Mutations in a minibinder against a Labilithrix Roadblock/LAMTOR2 domain protein

The target is a Roadblock/LAMTOR2 domain-containing protein from Labilithrix, possibly a single domain of it. The site is mostly helical, with a nonpolar patch among acidic side chains and adjoining loops.

Target sequence: MQERRKQRSGSRDEALRLLLESVLRRSEASSIAVVDEYGLVVGGAGDEHELDILGAVAEPAASGPMSEACEQLTNGTDVLSRAVSTAHGTMFLAALGERVPRMHEAARGIERIFAMTG

Starting binder, 71 residues: NFILIFEKEDPEEEPTLKESSDGFKTAWHFLKDRGLTFDDFVGMLIVIYKDRVHITFTRADGSTLELTAPQ

Folding the sequences together gives this model.
Amino acid sequence: MQERRKQRSGSRDEALRLLLESVLRRSEASSIAVVDEYGLVVGGAGDEHELDILGAVAEPAASGPMSEACEQLTNGTDVLSRAVSTAHGTMFLAALGERVPRMHEAARGIERIFAMTG
Amino acid sequence: NFILIFEKEDPEEEPTLKESSDGFKTAWHFLKDRGLTFDDFVGMLIVIYKDRVHITFTRADGSTLELTAPQ
Repeated sequence: MQERRKQRSGSRDEALRLLLESVLRRSEASSIAVVDEYGLVVGGAGDEHELDILGAVAEPAASGPMSEACEQLTNGTDVLSRAVSTAHGTMFLAALGERVPRMHEAARGIERIFAMTG
Repeated sequence: NFILIFEKEDPEEEPTLKESSDGFKTAWHFLKDRGLTFDDFVGMLIVIYKDRVHITFTRADGSTLELTAPQ
């Protein structure tokens, strides 16, 4: 972890954590994450192992129909994923589950968080 | 009808979920860079080594596409 970048990103990390916890709490999902274009989970809520899965499937799941390879990795659990264009590049808001209410509002919150200066 | 297999160099060991997920990410980005998707294949074997991953994609006709990537 980069110490200076960790210090500057602290309020962004906290804001992201609070947003994702709030979204997950109202969702029919067991986990939710924001994943960057390299598959790094930059924030998440829910089980740690599920966040690893979301890091792997977020981009493929947002890019088209859910493939059988993704279904094998998720043990058939539904994945909801959408791309979010941010100041730091394309991110993916992804969840393991059936429903994330007001997902467009969550995506806009993520855009604002990544527009923050630390 | 898709066969996904994860193995470690030592067959007595099981990969962790993190190791498997990282191998899967590598496989996806490799295919994406070549204009392919998982739907072009009927299976994928990911063998995890200490400092690299070896991935074999198998097509319906039995032909393969392989890569080795650092971890």

The binder's first helix lies across the site, while its N-terminal loop and first strand meet the target helix spanning E68 to L73. Every structure and binding effect described here is computed rather than measured. Each candidate carries a mutation in the binder and is compared with the parent, the best design up to that point.

1. K32->R is predicted to be neutral, and the parent is kept. In the binder's first helix, lysine lies against target E59 and forms a salt bridge with it. Arginine does the same, which suggests that either long, positively charged side chain suits this carboxylate.

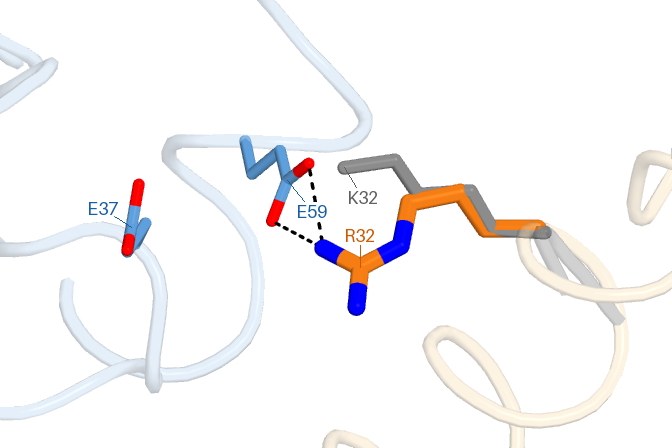
K32->R near target E37 and E59, with the old side chain in gray, the new one in orange and target residues in blue. The close-ups each come from a single predicted structure, whose polar contacts are dashed; the text follows the consensus of the predictions, so the two can differ.

2. L4->N comes out behind in the prediction and is dropped. Leucine, on the first strand, rests against target Q72 and L73. Asparagine touches A69 and Q72, and forms hydrogen bonds to the A69 backbone and, through its own backbone, to Q72. These polar gains apparently do not repay the lost nonpolar contact with L73.

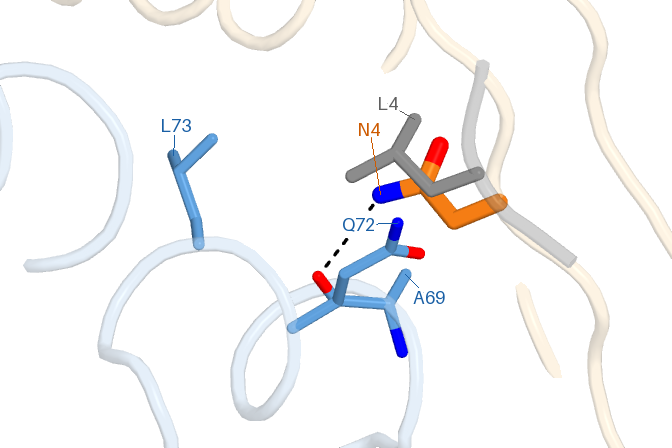
L4->N with target A69, Q72 and L73.

3. H29->N is predicted to be strongly deleterious, so histidine stays. Its ring extends from the first helix to meet Y38 in a target loop. The smaller amide may be a poor substitute against an aromatic side chain, but the candidate cannot be placed reliably on the target, so its contacts are unknown.

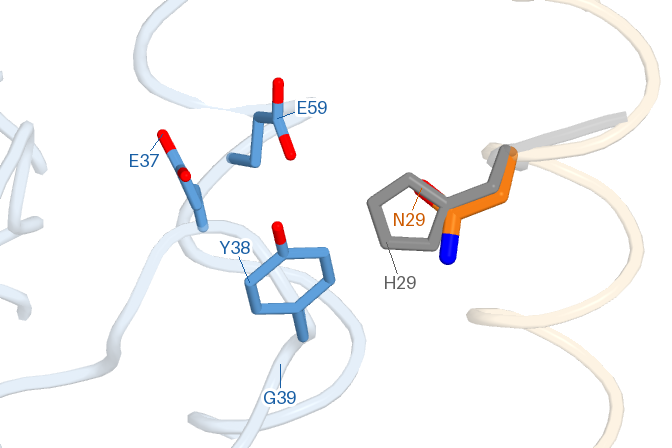
H29->N laid onto the parent's pose, with target E37, Y38, G39 and E59.

4. With K18->Q, the modelled interaction gets weaker, and the parent stands. This first-helix lysine lies against target D52, which glutamine only grazes. Shortening the side chain and removing a positive charge beside an acidic residue may both contribute, although the parent shows no salt bridge here.

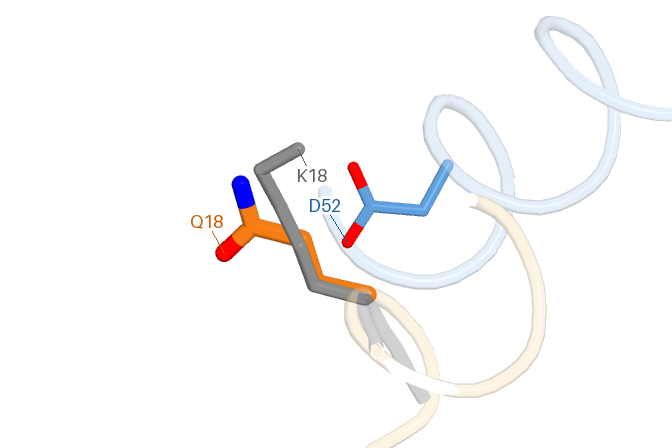
K18->Q beside target D52.

5. N1->S is predicted to be beneficial and is carried forward. Both residues, at the tip of the N-terminal loop, form a hydrogen bond to target E68 through their backbone, which requires no particular side chain. The contacts do not explain the gain.

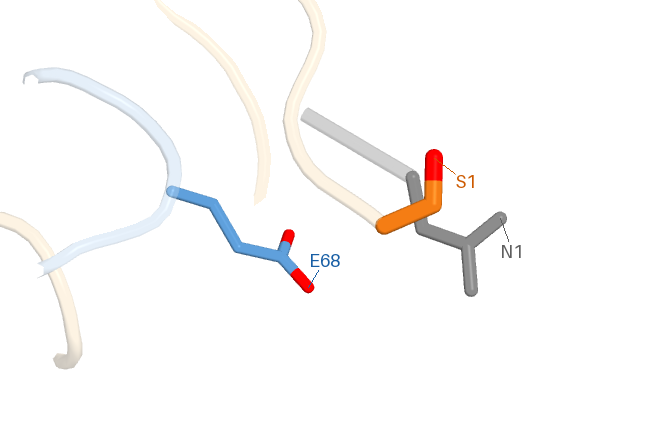
N1->S beside target E68.

6. F24->L falls far behind in the prediction and is discarded. Phenylalanine reaches from the first helix into the nonpolar patch formed by target A56, A69, C70 and L73. With leucine, no dependable arrangement of the complex emerges. Since leucine is also hydrophobic, the size and flat shape of the ring probably matter for covering this patch.

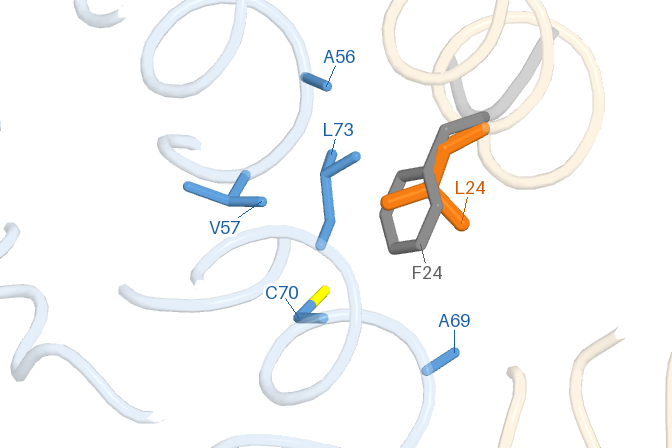
F24->L among target A56, V57, A69, C70 and L73.

7. L4->F is predicted to be very harmful and is not kept. The ring retains leucine's contact with target Q72 but loses L73, and the neighboring strand residue, binder F6, loses L73 too. A new hydrogen bond from binder W28 to target E59 does not compensate. The added bulk may stop the strand from settling against the target helix.

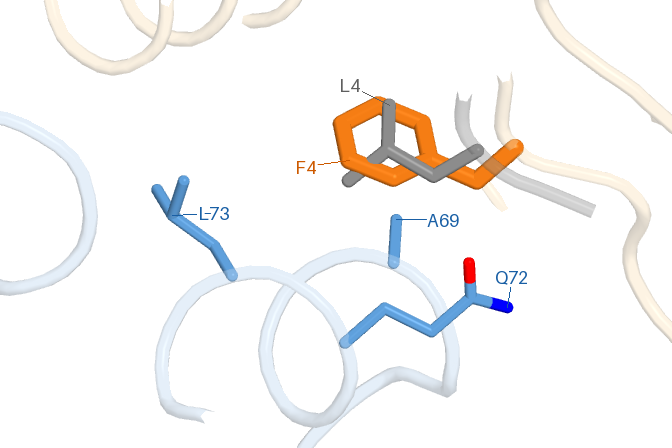
L4->F with target A69, Q72 and L73.

8. L4->G weakens the modelled interaction, so leucine remains. Lacking a side chain, glycine loses target L73 and only brushes Q72, and the backbone hydrogen bond from binder F2 to Q72 disappears. Binder F24 gains contact with target V57, and binder W28 a hydrogen bond to target E59, but the losses around the strand appear to matter more.

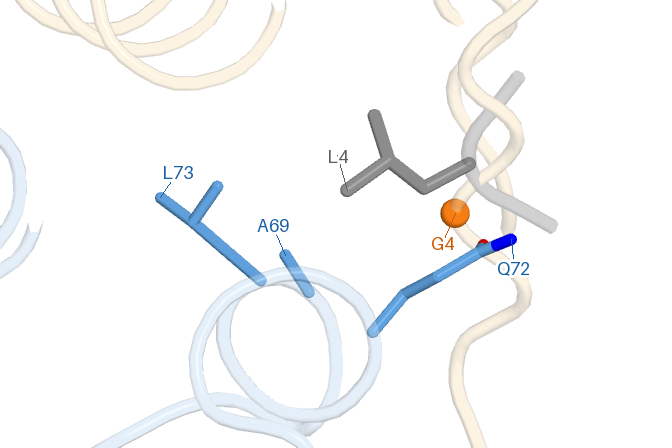
L4->G with target A69, Q72 and L73.

9. K32->N is predicted to be highly deleterious, and the parent is unchanged. The candidate has no well-defined position on the target. Asparagine is short and uncharged and cannot reproduce lysine's salt bridge to target E59. As arginine is tolerated, the likely requirement is positive charge, reach or both.

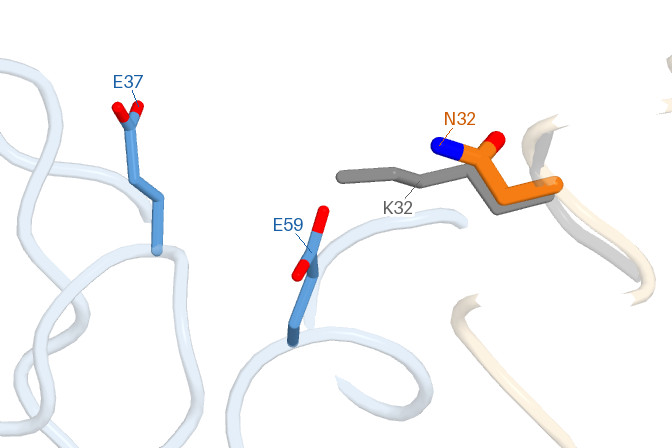
K32->N laid onto the parent's pose, with target E37 and E59.

10. L17->I comes out ahead in the prediction and joins S1 in the parent. Both isomers sit in the first helix and touch target H49 and I53. Isoleucine branches closer to the backbone and may fit this surface more snugly, but the unchanged contact partners leave the cause open.

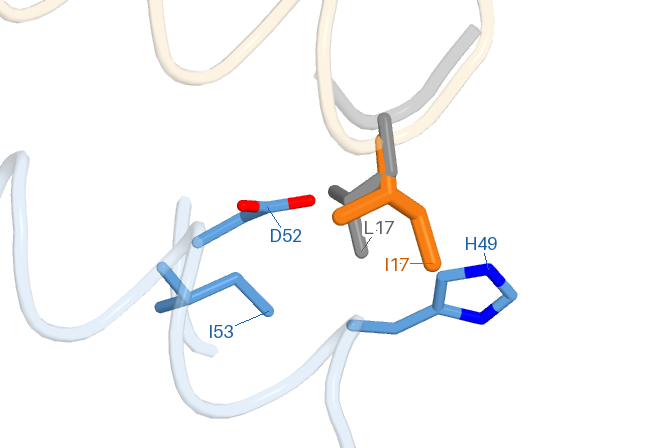
L17->I near target H49, D52 and I53.

11. K25->S makes the modelled interaction much weaker and is set aside. From the first helix, lysine runs along target G39, G55 and A56 and donates a hydrogen bond to the G39 backbone. Serine makes no lasting contact, the binder shifts, and binder K32 no longer rests against target E59. The long side chain therefore seems to help hold the helix in place.

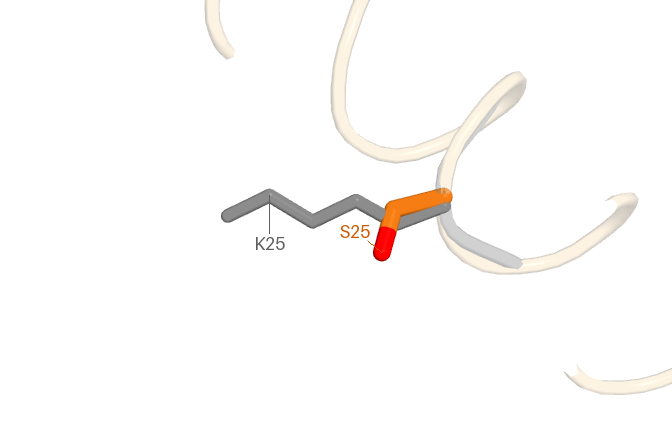
K25->S with the old binder laid onto the new pose, and no target residue close enough to be drawn.

12. L4->Y is predicted to be strongly harmful, and leucine is again retained. Tyrosine touches target Q72 and forms a backbone hydrogen bond to it, but both this position and binder F6 lose target L73. Phenylalanine causes the same losses, supporting the inference that an aromatic ring fits poorly here.

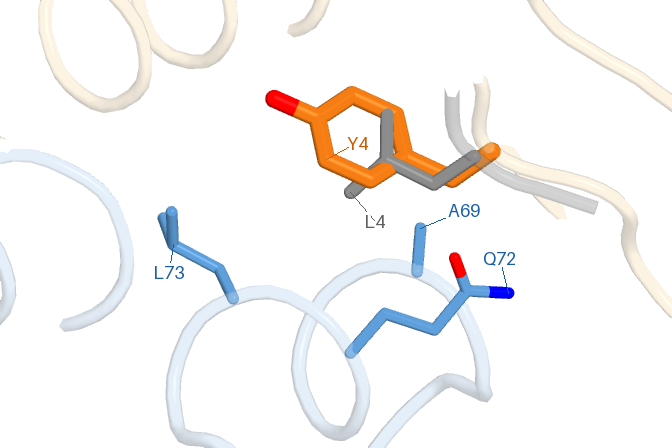
L4->Y with target A69, Q72 and L73.

13. F38->V ends up far behind in the prediction and is not adopted. In the parent, this loop phenylalanine leans on target S67 and A69. Valine is probably too short to span the same distance, though the candidate's placement is too uncertain to show its contacts.

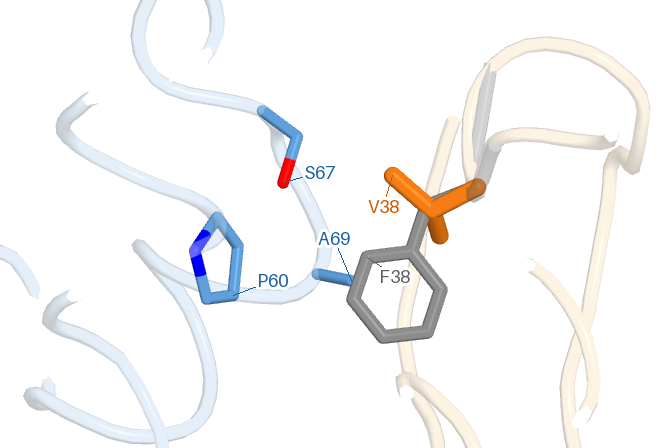
F38->V laid onto the parent's pose, with target P60, S67 and A69.

14. W28->L is predicted to be severely deleterious, so tryptophan stays. Its broad indole ring, on the first helix, covers target E59, P60 and S63, whereas the leucine candidate finds no convincing fit. Aromatic rings often stack well on proline, and losing that flat surface is a plausible cause.

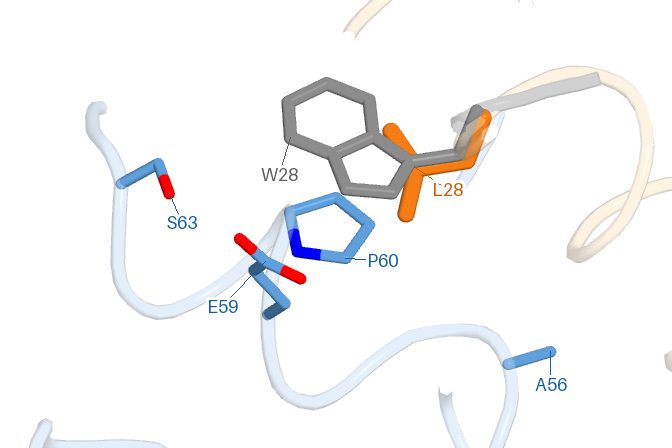
W28->L laid onto the parent's pose, with target A56, E59, P60 and S63.

15. S21->V is predicted to be harmless but offers no clear gain, and serine is kept. In the parent, this first-helix residue touches target D52, and valine reaches I53 as well. Binder W28 gains a hydrogen bond to target E59, while binder I17 and K18 lose target I53 and D52, respectively. The gains and losses may roughly cancel.

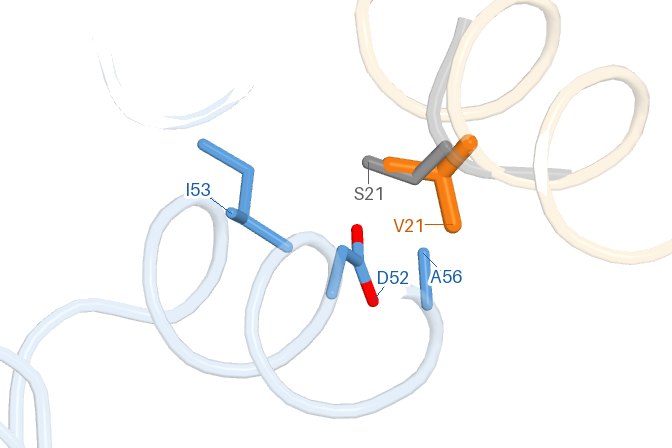
S21->V near target D52, I53 and A56.

16. With L45->K, the modelled interaction gets stronger, and the candidate becomes the parent. The position lies on the second strand, where neither residue makes a persistent contact with the target, so contacts do not account for the result. An added positive charge might complement the acidic site from a distance, but that is conjecture.

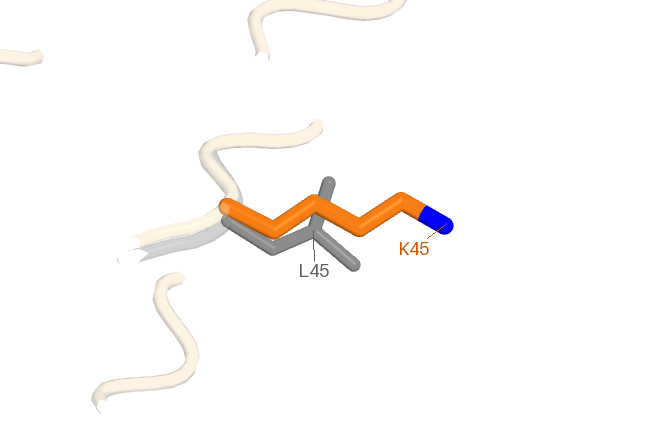
L45->K, with no target residue close enough to be drawn.

The best design is N1->S + L17->I + L45->K. It comes out far ahead of the starting binder in the prediction, and its interface is modelled with confidence.

Final binder: SFILIFEKEDPEEEPTIKESSDGFKTAWHFLKDRGLTFDDFVGMKIVIYKDRVHITFTRADGSTLELTAPQ

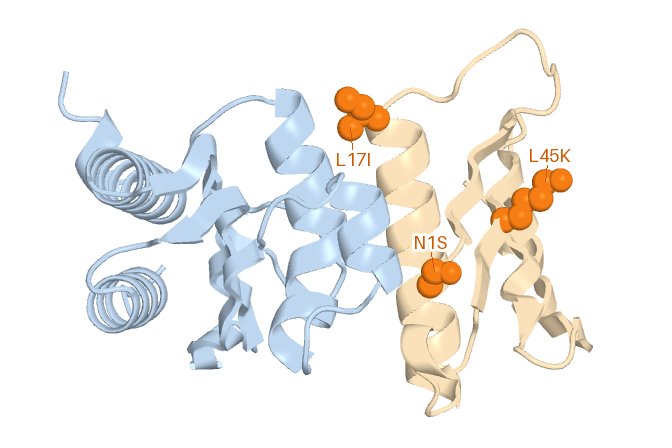
The final complex, with the target in pale blue, the binder in pale orange and the side chains changed by N1->S + L17->I + L45->K as orange spheres.

Against this target, the predictions favor a binder helix that presents large rings and long basic side chains. Binder F24 covers the nonpolar patch at target A56, A69, C70 and L73, and binder W28 lies over target E59, P60 and S63. In the final design, binder H29 meets target Y38 and forms a hydrogen bond to the E37 backbone, while the binder's loop residue F38 touches target P60 and A69. The smaller replacement tried at each of these positions carries a large predicted cost.

Around these rings, the predictions favor lysine at binder position 25 to reach the target G39 backbone, lysine or arginine at 32 to pair with target E59, and lysine over glutamine at 18 beside target D52. Short polar residues are best avoided at 25 and 32. On the binder's first strand, position 4 does best with leucine against target L73: asparagine and glycine are disfavored, and phenylalanine and tyrosine much more so. Binder position 21 accepts serine or valine. The predicted gains come from isoleucine at 17, serine at 1 and lysine at 45, all of which leave the aromatic and basic contacts in place.